# Shaping a minibinder for glycine cleavage system protein H

A tryptophan marks the binding site on this glycine cleavage system protein H, from the TACK group of archaea. It sits beside a strand of valines and alanines, with a tyrosine-bearing helix elsewhere in the site.

Target sequence: MRDINIDGYVIPKNLLYSENHVWAKARGDVLVLGVTDFLQKMLGTIISVNFPGNDSPIRRGNPLVWLESLKAVVAILSPINCELMEVNERLREKPCIVNIEPYDEGWIAIVKALNQNDLKVFKSAEEYARAILALSRYEQYQVS

Starting minibinder: MKGKKKISLEDFLELVKKTSKEELKKKMAELNEYYIEVDGKPITVNDFIIIHGKQILKLMEKQ

Structure prediction before any mutation:
Amino acid sequence: MRDINIDGYVIPKNLLYSENHVWAKARGDVLVLGVTDFLQKMLGTIISVNFPGNDSPIRRGNPLVWLESLKAVVAILSPINCELMEVNERLREKPCIVNIEPYDEGWIAIVKALNQNDLKVFKSAEEYARAILALSRYEQYQVS
Amino acid sequence: MKGKKKISLEDFLELVKKTSKEELKKKMAELNEYYIEVDGKPITVNDFIIIHGKQILKLMEKQ
Repeated sequence: MRDINIDGYVIPKNLLYSENHVWAKARGDVLVLGVTDFLQKMLGTIISVNFPGNDSPIRRGNPLVWLESLKAVVAILSPINCELMEVNERLREKPCIVNIEPYDEGWIAIVKALNQNDLKVFKSAEEYARAILALSRYEQYQVS
Repeated sequence: MKGKKKISLEDFLELVKKTSKEELKKKMAELNEYYIEVDGKPITVNDFIIIHGKQILKLMEKQ
């Protein structure tokens, strides 16, 4: 009941998900955001986390954070228009927390939604699971 | 791909060859508006970068 497990990827049922692999835990219009188990596993060990400077509010589709690993450099894009309230400062010195506890101590940012209707853009855990299953099967085909 | 524009795999790889790692970071919000078809299956550019990251980084190192 608590988690979906698909191809070794953990997807907690009590969270919301974006197509860009951002999970959200909402309490009213305040959201804790992080990256999913799928994304951190695809990236491998995170060696650098860079937050945008002083740009608030953040528009949907603009960078929330940049992550660098040995395998890739990615921008994590905000799923909604939001006001940035806090970033996880521990990640500047210990970026690997994102790999170890992506759904807990590895959270990225706390934001306030500018419009509560924007929460409709998020997918359920079940919807997200179907999306990453397709990507996982694509990845298995391409790298074999 | 809901609302996204298609870029061919060839055009995307040519862009990567001309792009530094730092430039790619700046382009990722723009690139999120695009998808590629691989073997008839659409994949967003961001997902392509995530999955094929090592190969993409190697292409950028050839500059």

All structures and binding outcomes here are computed, not measured. Each mutant carries changes to the binder and is compared with the template, the best design so far.

## Mutant 1

Binder Ala29, in helix 2, grazes the target's Gly61–Pro63 loop and Leu77. Asp47, in helix 3, hydrogen-bonds to target His21 and rests on Leu135. What is the predicted verdict on A29G with D47Q?

Unfavorable: much weaker binding. No reliable complex emerges. Glycine may loosen the helix, and glutamine removes a charge beside the histidine.

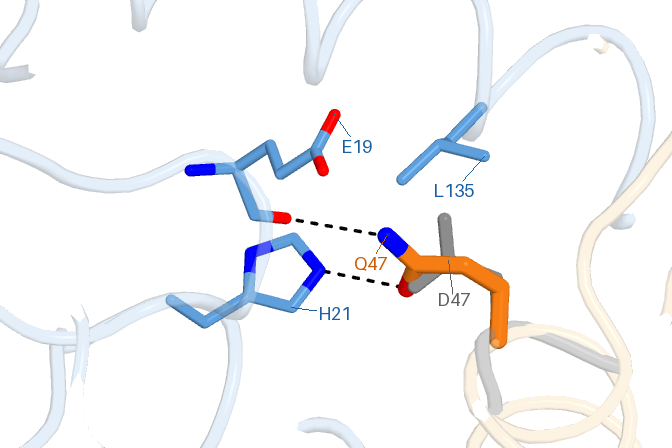
D47Q near Glu19, His21 and Leu135, with the old side chain gray, the new one orange and target residues blue. In every panel, a dashed line is a polar contact in that particular model; a bond that most other predictions lack is treated as absent in the text.

## Mutant 2

Binder Ala29 skims that same loop, while Ile49 in helix 3 brushes target Ala72–Val74. Is binding lost with A29I and I49M?

Yes, predicted binding declines sharply. The binder finds no convincing placement, leaving no contacts to explain why.

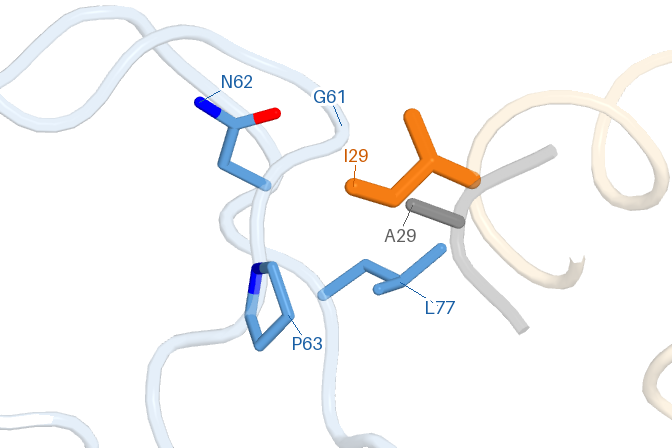
A29I beside target Gly61, Asn62, Pro63 and Leu77.

## Mutant 3

Binder loop residue Asp39 just reaches target Tyr141. In helix 3, Asn46 grazes target Asn20 and Leu77, and Leu57 lies against Lys71 and Ala72. Do D39E, N46Y and L57K make a weaker binder?

Not weaker; stronger, in fact, by prediction. Glu39 hydrogen-bonds to target Tyr141. Tyr46 covers target Asn20 and Leu77 and bonds to the Ala75 backbone, while Lys57 bonds to the Leu70 backbone. Longer side chains probably bridge gaps, though no single change can be credited. This mutant becomes the template.

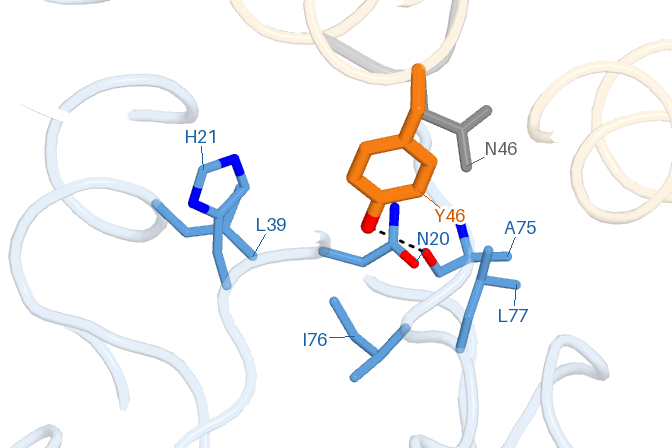
N46Y among target Asn20, Ala75 and Leu77.

## Mutant 4

Binder Met28, in helix 2, sits against target Val74 and Ala75, while Tyr46 and Lys57 hold their new backbone bonds. With M28Q, Y46R and K57I, does the mutant bind more tightly than the template?

No, it is predicted to bind far less tightly. No dependable pose results. Polar groups at 28 and 46 may suit the greasy strand poorly, and isoleucine cannot supply lysine's hydrogen bond.

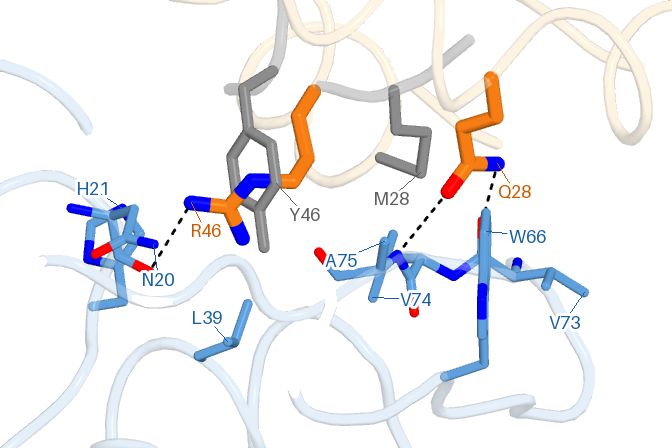
Y46R and M28Q near target Asn20, Val74 and Ala75.

## Mutant 5

Binder Lys21, in helix 2, forms a salt bridge with target Glu68 and touches Val73. In helix 3, Ile49 brushes target Val74, and Ile50 contacts Leu39 and Val74. Which word fits K21Y, I49V and I50Y: stronger or weaker?

Weaker, in the prediction. Tyr21 bonds to the target's Val73 backbone, and Val49 has no lasting contact. Tyr50 bonds to target His21 and meets Leu39, Met42 and Leu43. These additions may not repay the lost salt bridge.

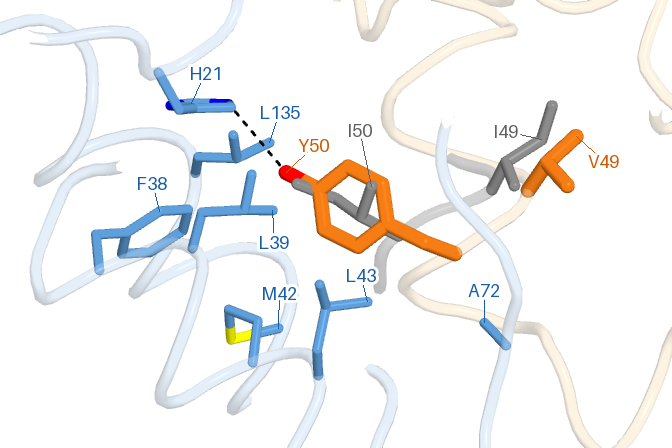
I50Y and I49V near target His21, Leu39, Met42 and Ala72.

## Mutant 6

Binder Lys25, in helix 2, lies on target Trp66 and Val73, with a backbone hydrogen bond to Trp66. Ala29 grazes target Gly61, Asn62 and Leu77. What is the verdict on K25V with A29Q?

Indifferent: no real change in predicted binding. Val25 keeps only its packing on target Trp66, while Gln29 meets Gly61 and hydrogen-bonds to Asn62. Loss and gain may cancel, and the template stays.

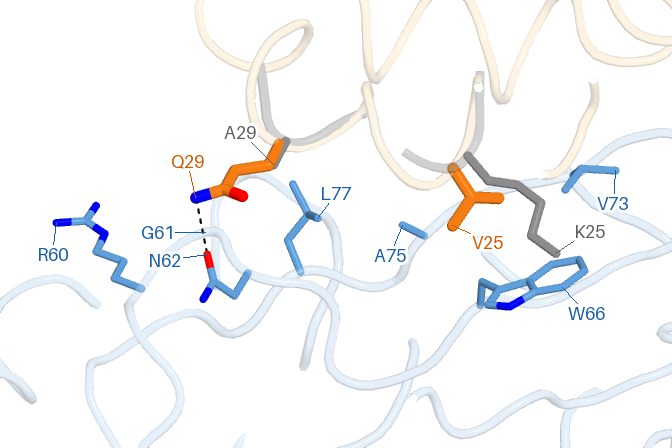
A29Q and K25V near target Gly61, Asn62 and Trp66.

## Mutant 7

Binder Lys21 pairs with target Glu68, and Asp47 with target His21. Is binding lost with K21E and D47Q?

Yes, computed binding falls steeply. Glu21 loses the salt bridge and scarcely reaches target Val73, plausibly repelled by Glu68. Gln47 bonds to target Glu19, Asn20 and His21, but binder Lys4 loses its salt bridge to Glu19. More hydrogen bonds at one position need not improve the whole.

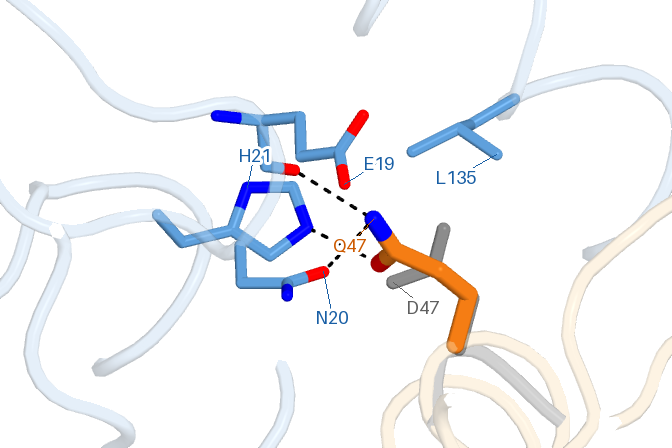
D47Q with target Glu19, Asn20, His21 and Leu135.

## Mutant 8

Binder Met28 covers target Val74 and Ala75, and Glu39 bonds to Tyr141. His52, in helix 3, bonds to target Tyr138 and touches Gln142. Might M28Q, E39D and H52K weaken the binder?

Yes, a much weaker binder is predicted. Its placement is uncertain. M28Q recurs from mutant 4, raising suspicion without isolating it.

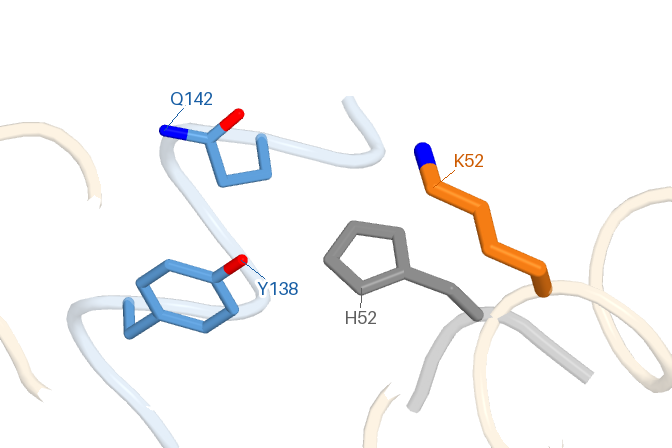
H52K, laid onto the template's pose, near target Tyr138 and Gln142.

## Mutant 9

Binder loop residue Lys4 forms a salt bridge with target Glu19, and Phe48 in helix 3 skims Tyr138. Do K4F and F48L give tighter binding than the template?

No, modelled binding is much looser. Neither new residue holds a contact, and binder Lys21 also parts from target Glu68. Losing these salt bridges may be costly, or the smaller Leu48 may unsettle the binder's fold.

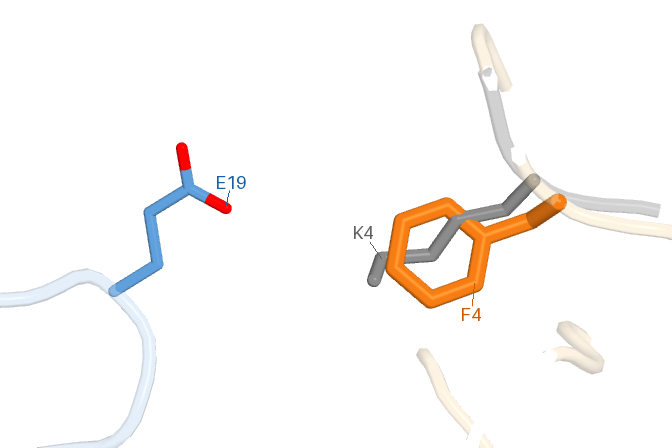
K4F near target Glu19.

## Mutant 10

Binder Lys25 rests on target Trp66 and Val73, Ala29 skims the Gly61 loop, and Glu39 bonds to Tyr141. With K25F, A29V and E39R, is binding stronger or weaker?

Weaker, as computed. Phe25 contacts only target Trp66, Val29 meets Gly61 and Pro63, and Arg39 merely grazes Tyr141 and Gln142. A rigid ring at 25 may fit the strand poorly.

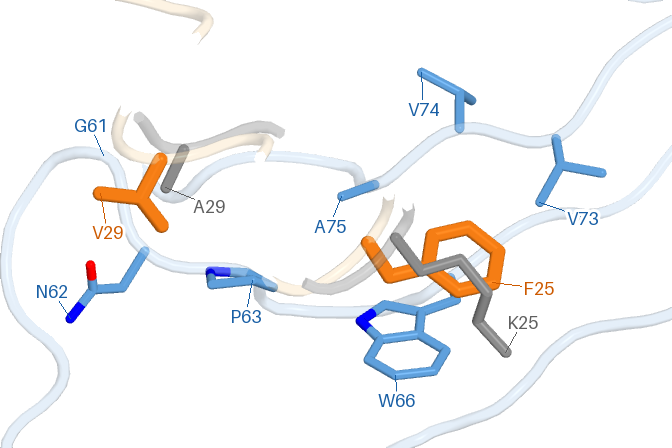
K25F and A29V near target Gly61, Pro63, Trp66 and Val73.

## Mutant 11

Binder Lys25 lies on target Trp66 and Val73. On the binder's strands, Val38 touches target Tyr138, and Ile43 touches Leu135 and Tyr138. What is the verdict on K25L, V38F and I43M?

Indifferent: predicted binding stays about level, so the template remains. Leu25 spreads across target Trp66 and Val73–Ala75, Phe38 meets Tyr141, and Met43 keeps isoleucine's partners. Binder Glu39 and His52 lose their hydrogen bonds to the tyrosines, perhaps offsetting the added packing.

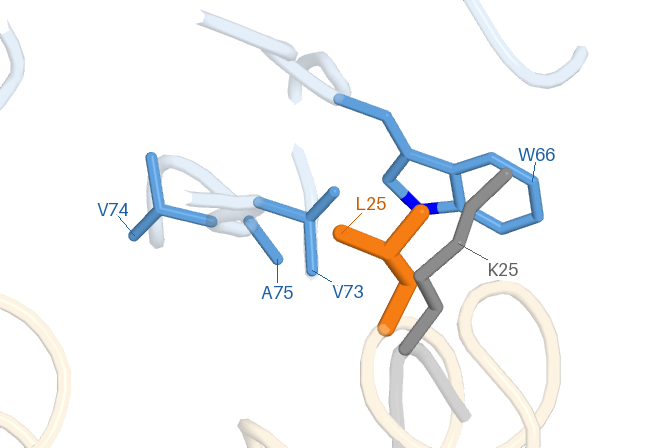
K25L against target Trp66, Val73, Val74 and Ala75.

## Mutant 12

Binder Lys25 still contacts target Trp66 and Val73, while loop residue Met60 has no regular partner. Is binding lost with K25L and M60L?

No, the prediction shows a gain. Leu25 again spans target Trp66 and Val73–Ala75. Binder Glu22 and Lys26 also settle against Trp66, and Lys57 pairs with target Glu68. Since Leu60 only brushes Val73, leucine's nonpolar fit at 25 is the likelier cause, though it is not tested alone. Both changes enter the template.

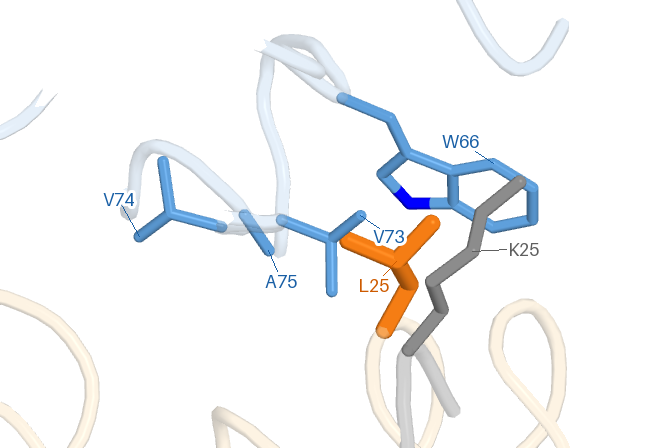
K25L with target Trp66 and Val73–Ala75.

## Mutant 13

Binder Glu22, in helix 2, leans on target Trp66, and Glu39 bonds to Tyr141. Would E22I with E39A make a weaker binder?

Not weaker, just about equivalent in the model. Ile22 also leans on Trp66, while Ala39 loses contact, suggesting that the Tyr141 bond is dispensable. The template is kept.

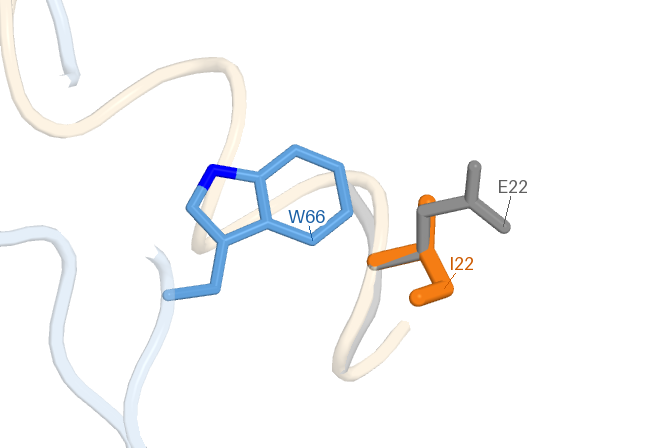
E22I beside target Trp66.

## Mutant 14

Binder Met28 covers target Val74 and Ala75, and Ile43 touches Tyr138. Does the M28E and I43V mutant bind more tightly than the template?

No, far less tightly, by prediction. No trustworthy pose appears. Burying a charge against the nonpolar strand is a plausible cause, though the shorter Val43 may contribute.

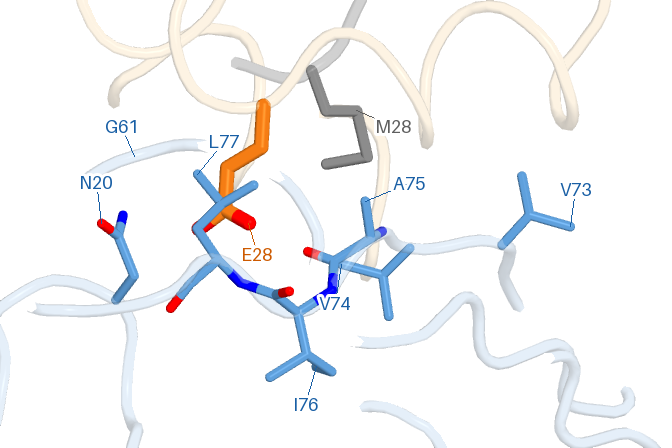
M28E, laid onto the template's pose, near target Val74, Ala75 and Leu77.

## Mutant 15

Binder Leu25 spans target Trp66 and Val73–Ala75, while Gly53 in helix 3 grazes Lys71 and Ala72. Which word suits L25F with G53F: stronger or weaker?

Weaker, by a wide predicted margin. Phe25 leaves Trp66 for target Ala72, Phe53 presses on Lys71 and Ala72, and binder Lys21 loses target Glu68. The two rings probably crowd the strand and shift the binder.

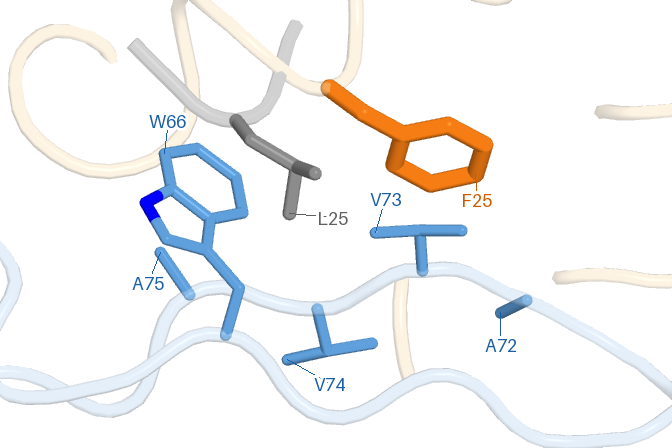
L25F near target Trp66 and Ala72–Ala75.

## Mutant 16

Binder Met28 rests on target Val74 and Ala75, and His52 bonds to Tyr138. What is the verdict on M28Q with H52F?

Unfavorable: much weaker predicted binding. Gln28 bonds to the target's Val73 and Ala75 backbone, while Phe52 trades its hydrogen bond for packing on Tyr138, Tyr141 and Val143. Binder Lys4 and Glu22 lose their partners. Every polar replacement of Met28 accompanies a large decline, suggesting that its nonpolar character matters.

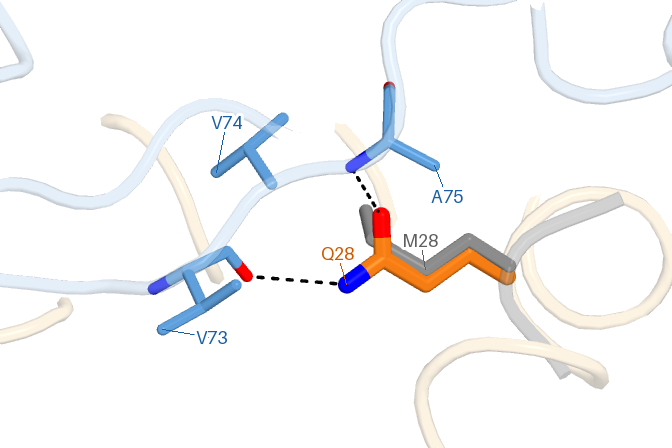
M28Q against target Val73, Val74 and Ala75.

## Mutant 17

Binder Ile43 touches target Tyr138, Asp47 meets His21 and Leu135, and Leu60 brushes Val73. Is binding lost with I43R, D47N and L60F?

Yes, modelled binding declines. Arg43 and Asn47 keep their partners and Phe60 settles on Val73, but binder Val38 and Ile51 leave target Tyr138. Arginine may disturb that nonpolar cluster, or His21 may prefer a charged partner.

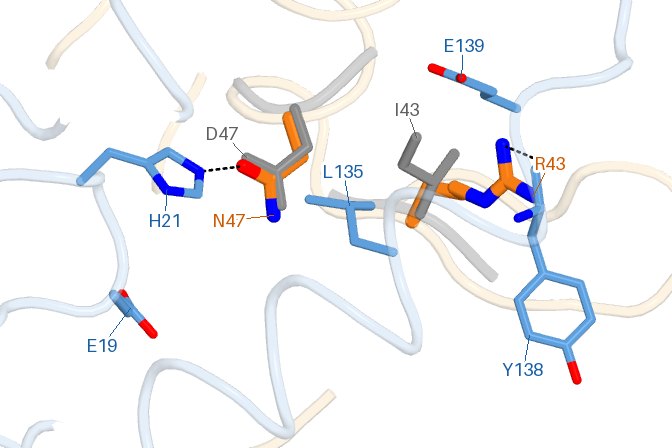
I43R and D47N near target His21, Leu135 and Tyr138.

## Mutant 18

Binder Leu25 covers target Trp66 and the neighboring strand, Val38 touches Tyr138, and Glu39 bonds to Tyr141. Might L25R, V38S and E39Y make a weaker binder?

Yes, a far weaker one is predicted. No credible complex forms, perhaps because two nonpolar contacts turn polar at once.

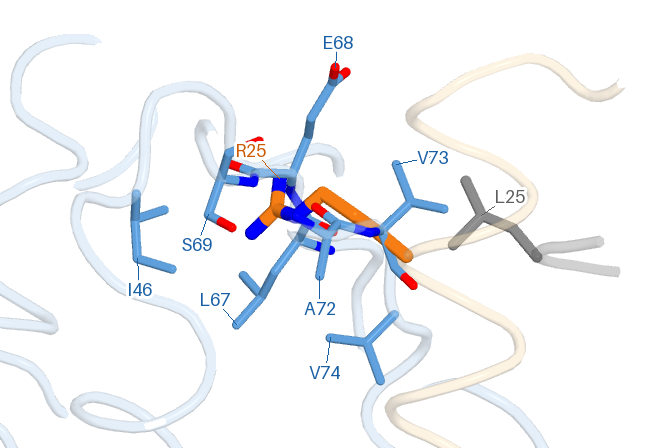
L25R, laid onto the template's pose, near target Glu68, Val73 and Val74.

## What the target wants

The best design is mutant 12, carrying K25L, D39E, N46Y, L57K and M60L. It has a confidently modelled interface and is predicted to bind better than the start.

Final sequence: MKGKKKISLEDFLELVKKTSKEELLKKMAELNEYYIEVEGKPITVYDFIIIHGKQIKKLLEKQ

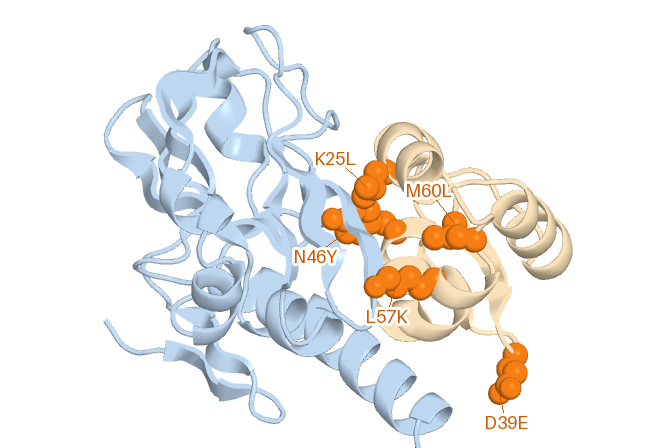
The final complex, with the target pale blue, the binder pale orange and side chains that differ from the start as orange spheres.

The predictions favor medium-sized nonpolar side chains over target Trp66 and Val73–Ala75: leucine at binder position 25 and methionine at 28. Binder Tyr46 extends this cover to target Leu77 and bonds to the backbone. Binder Ile50 meets target Leu39 and Met42, while Val38, Ile43, Ile51 and His52 gather around target Tyr138.

Around this packing, the favored designs place binder Lys4 by target Glu19, Lys21 and Lys57 by Glu68, and Asp47 by His21. Binder positions 22 and 39 appear more forgiving.

Because changes always come in groups, the cautions are inferences. The predictions disfavor polar residues at binder position 28, phenylalanine or arginine at 25, a large ring at 53, amides at 47, and giving up the lysines at 4 and 21.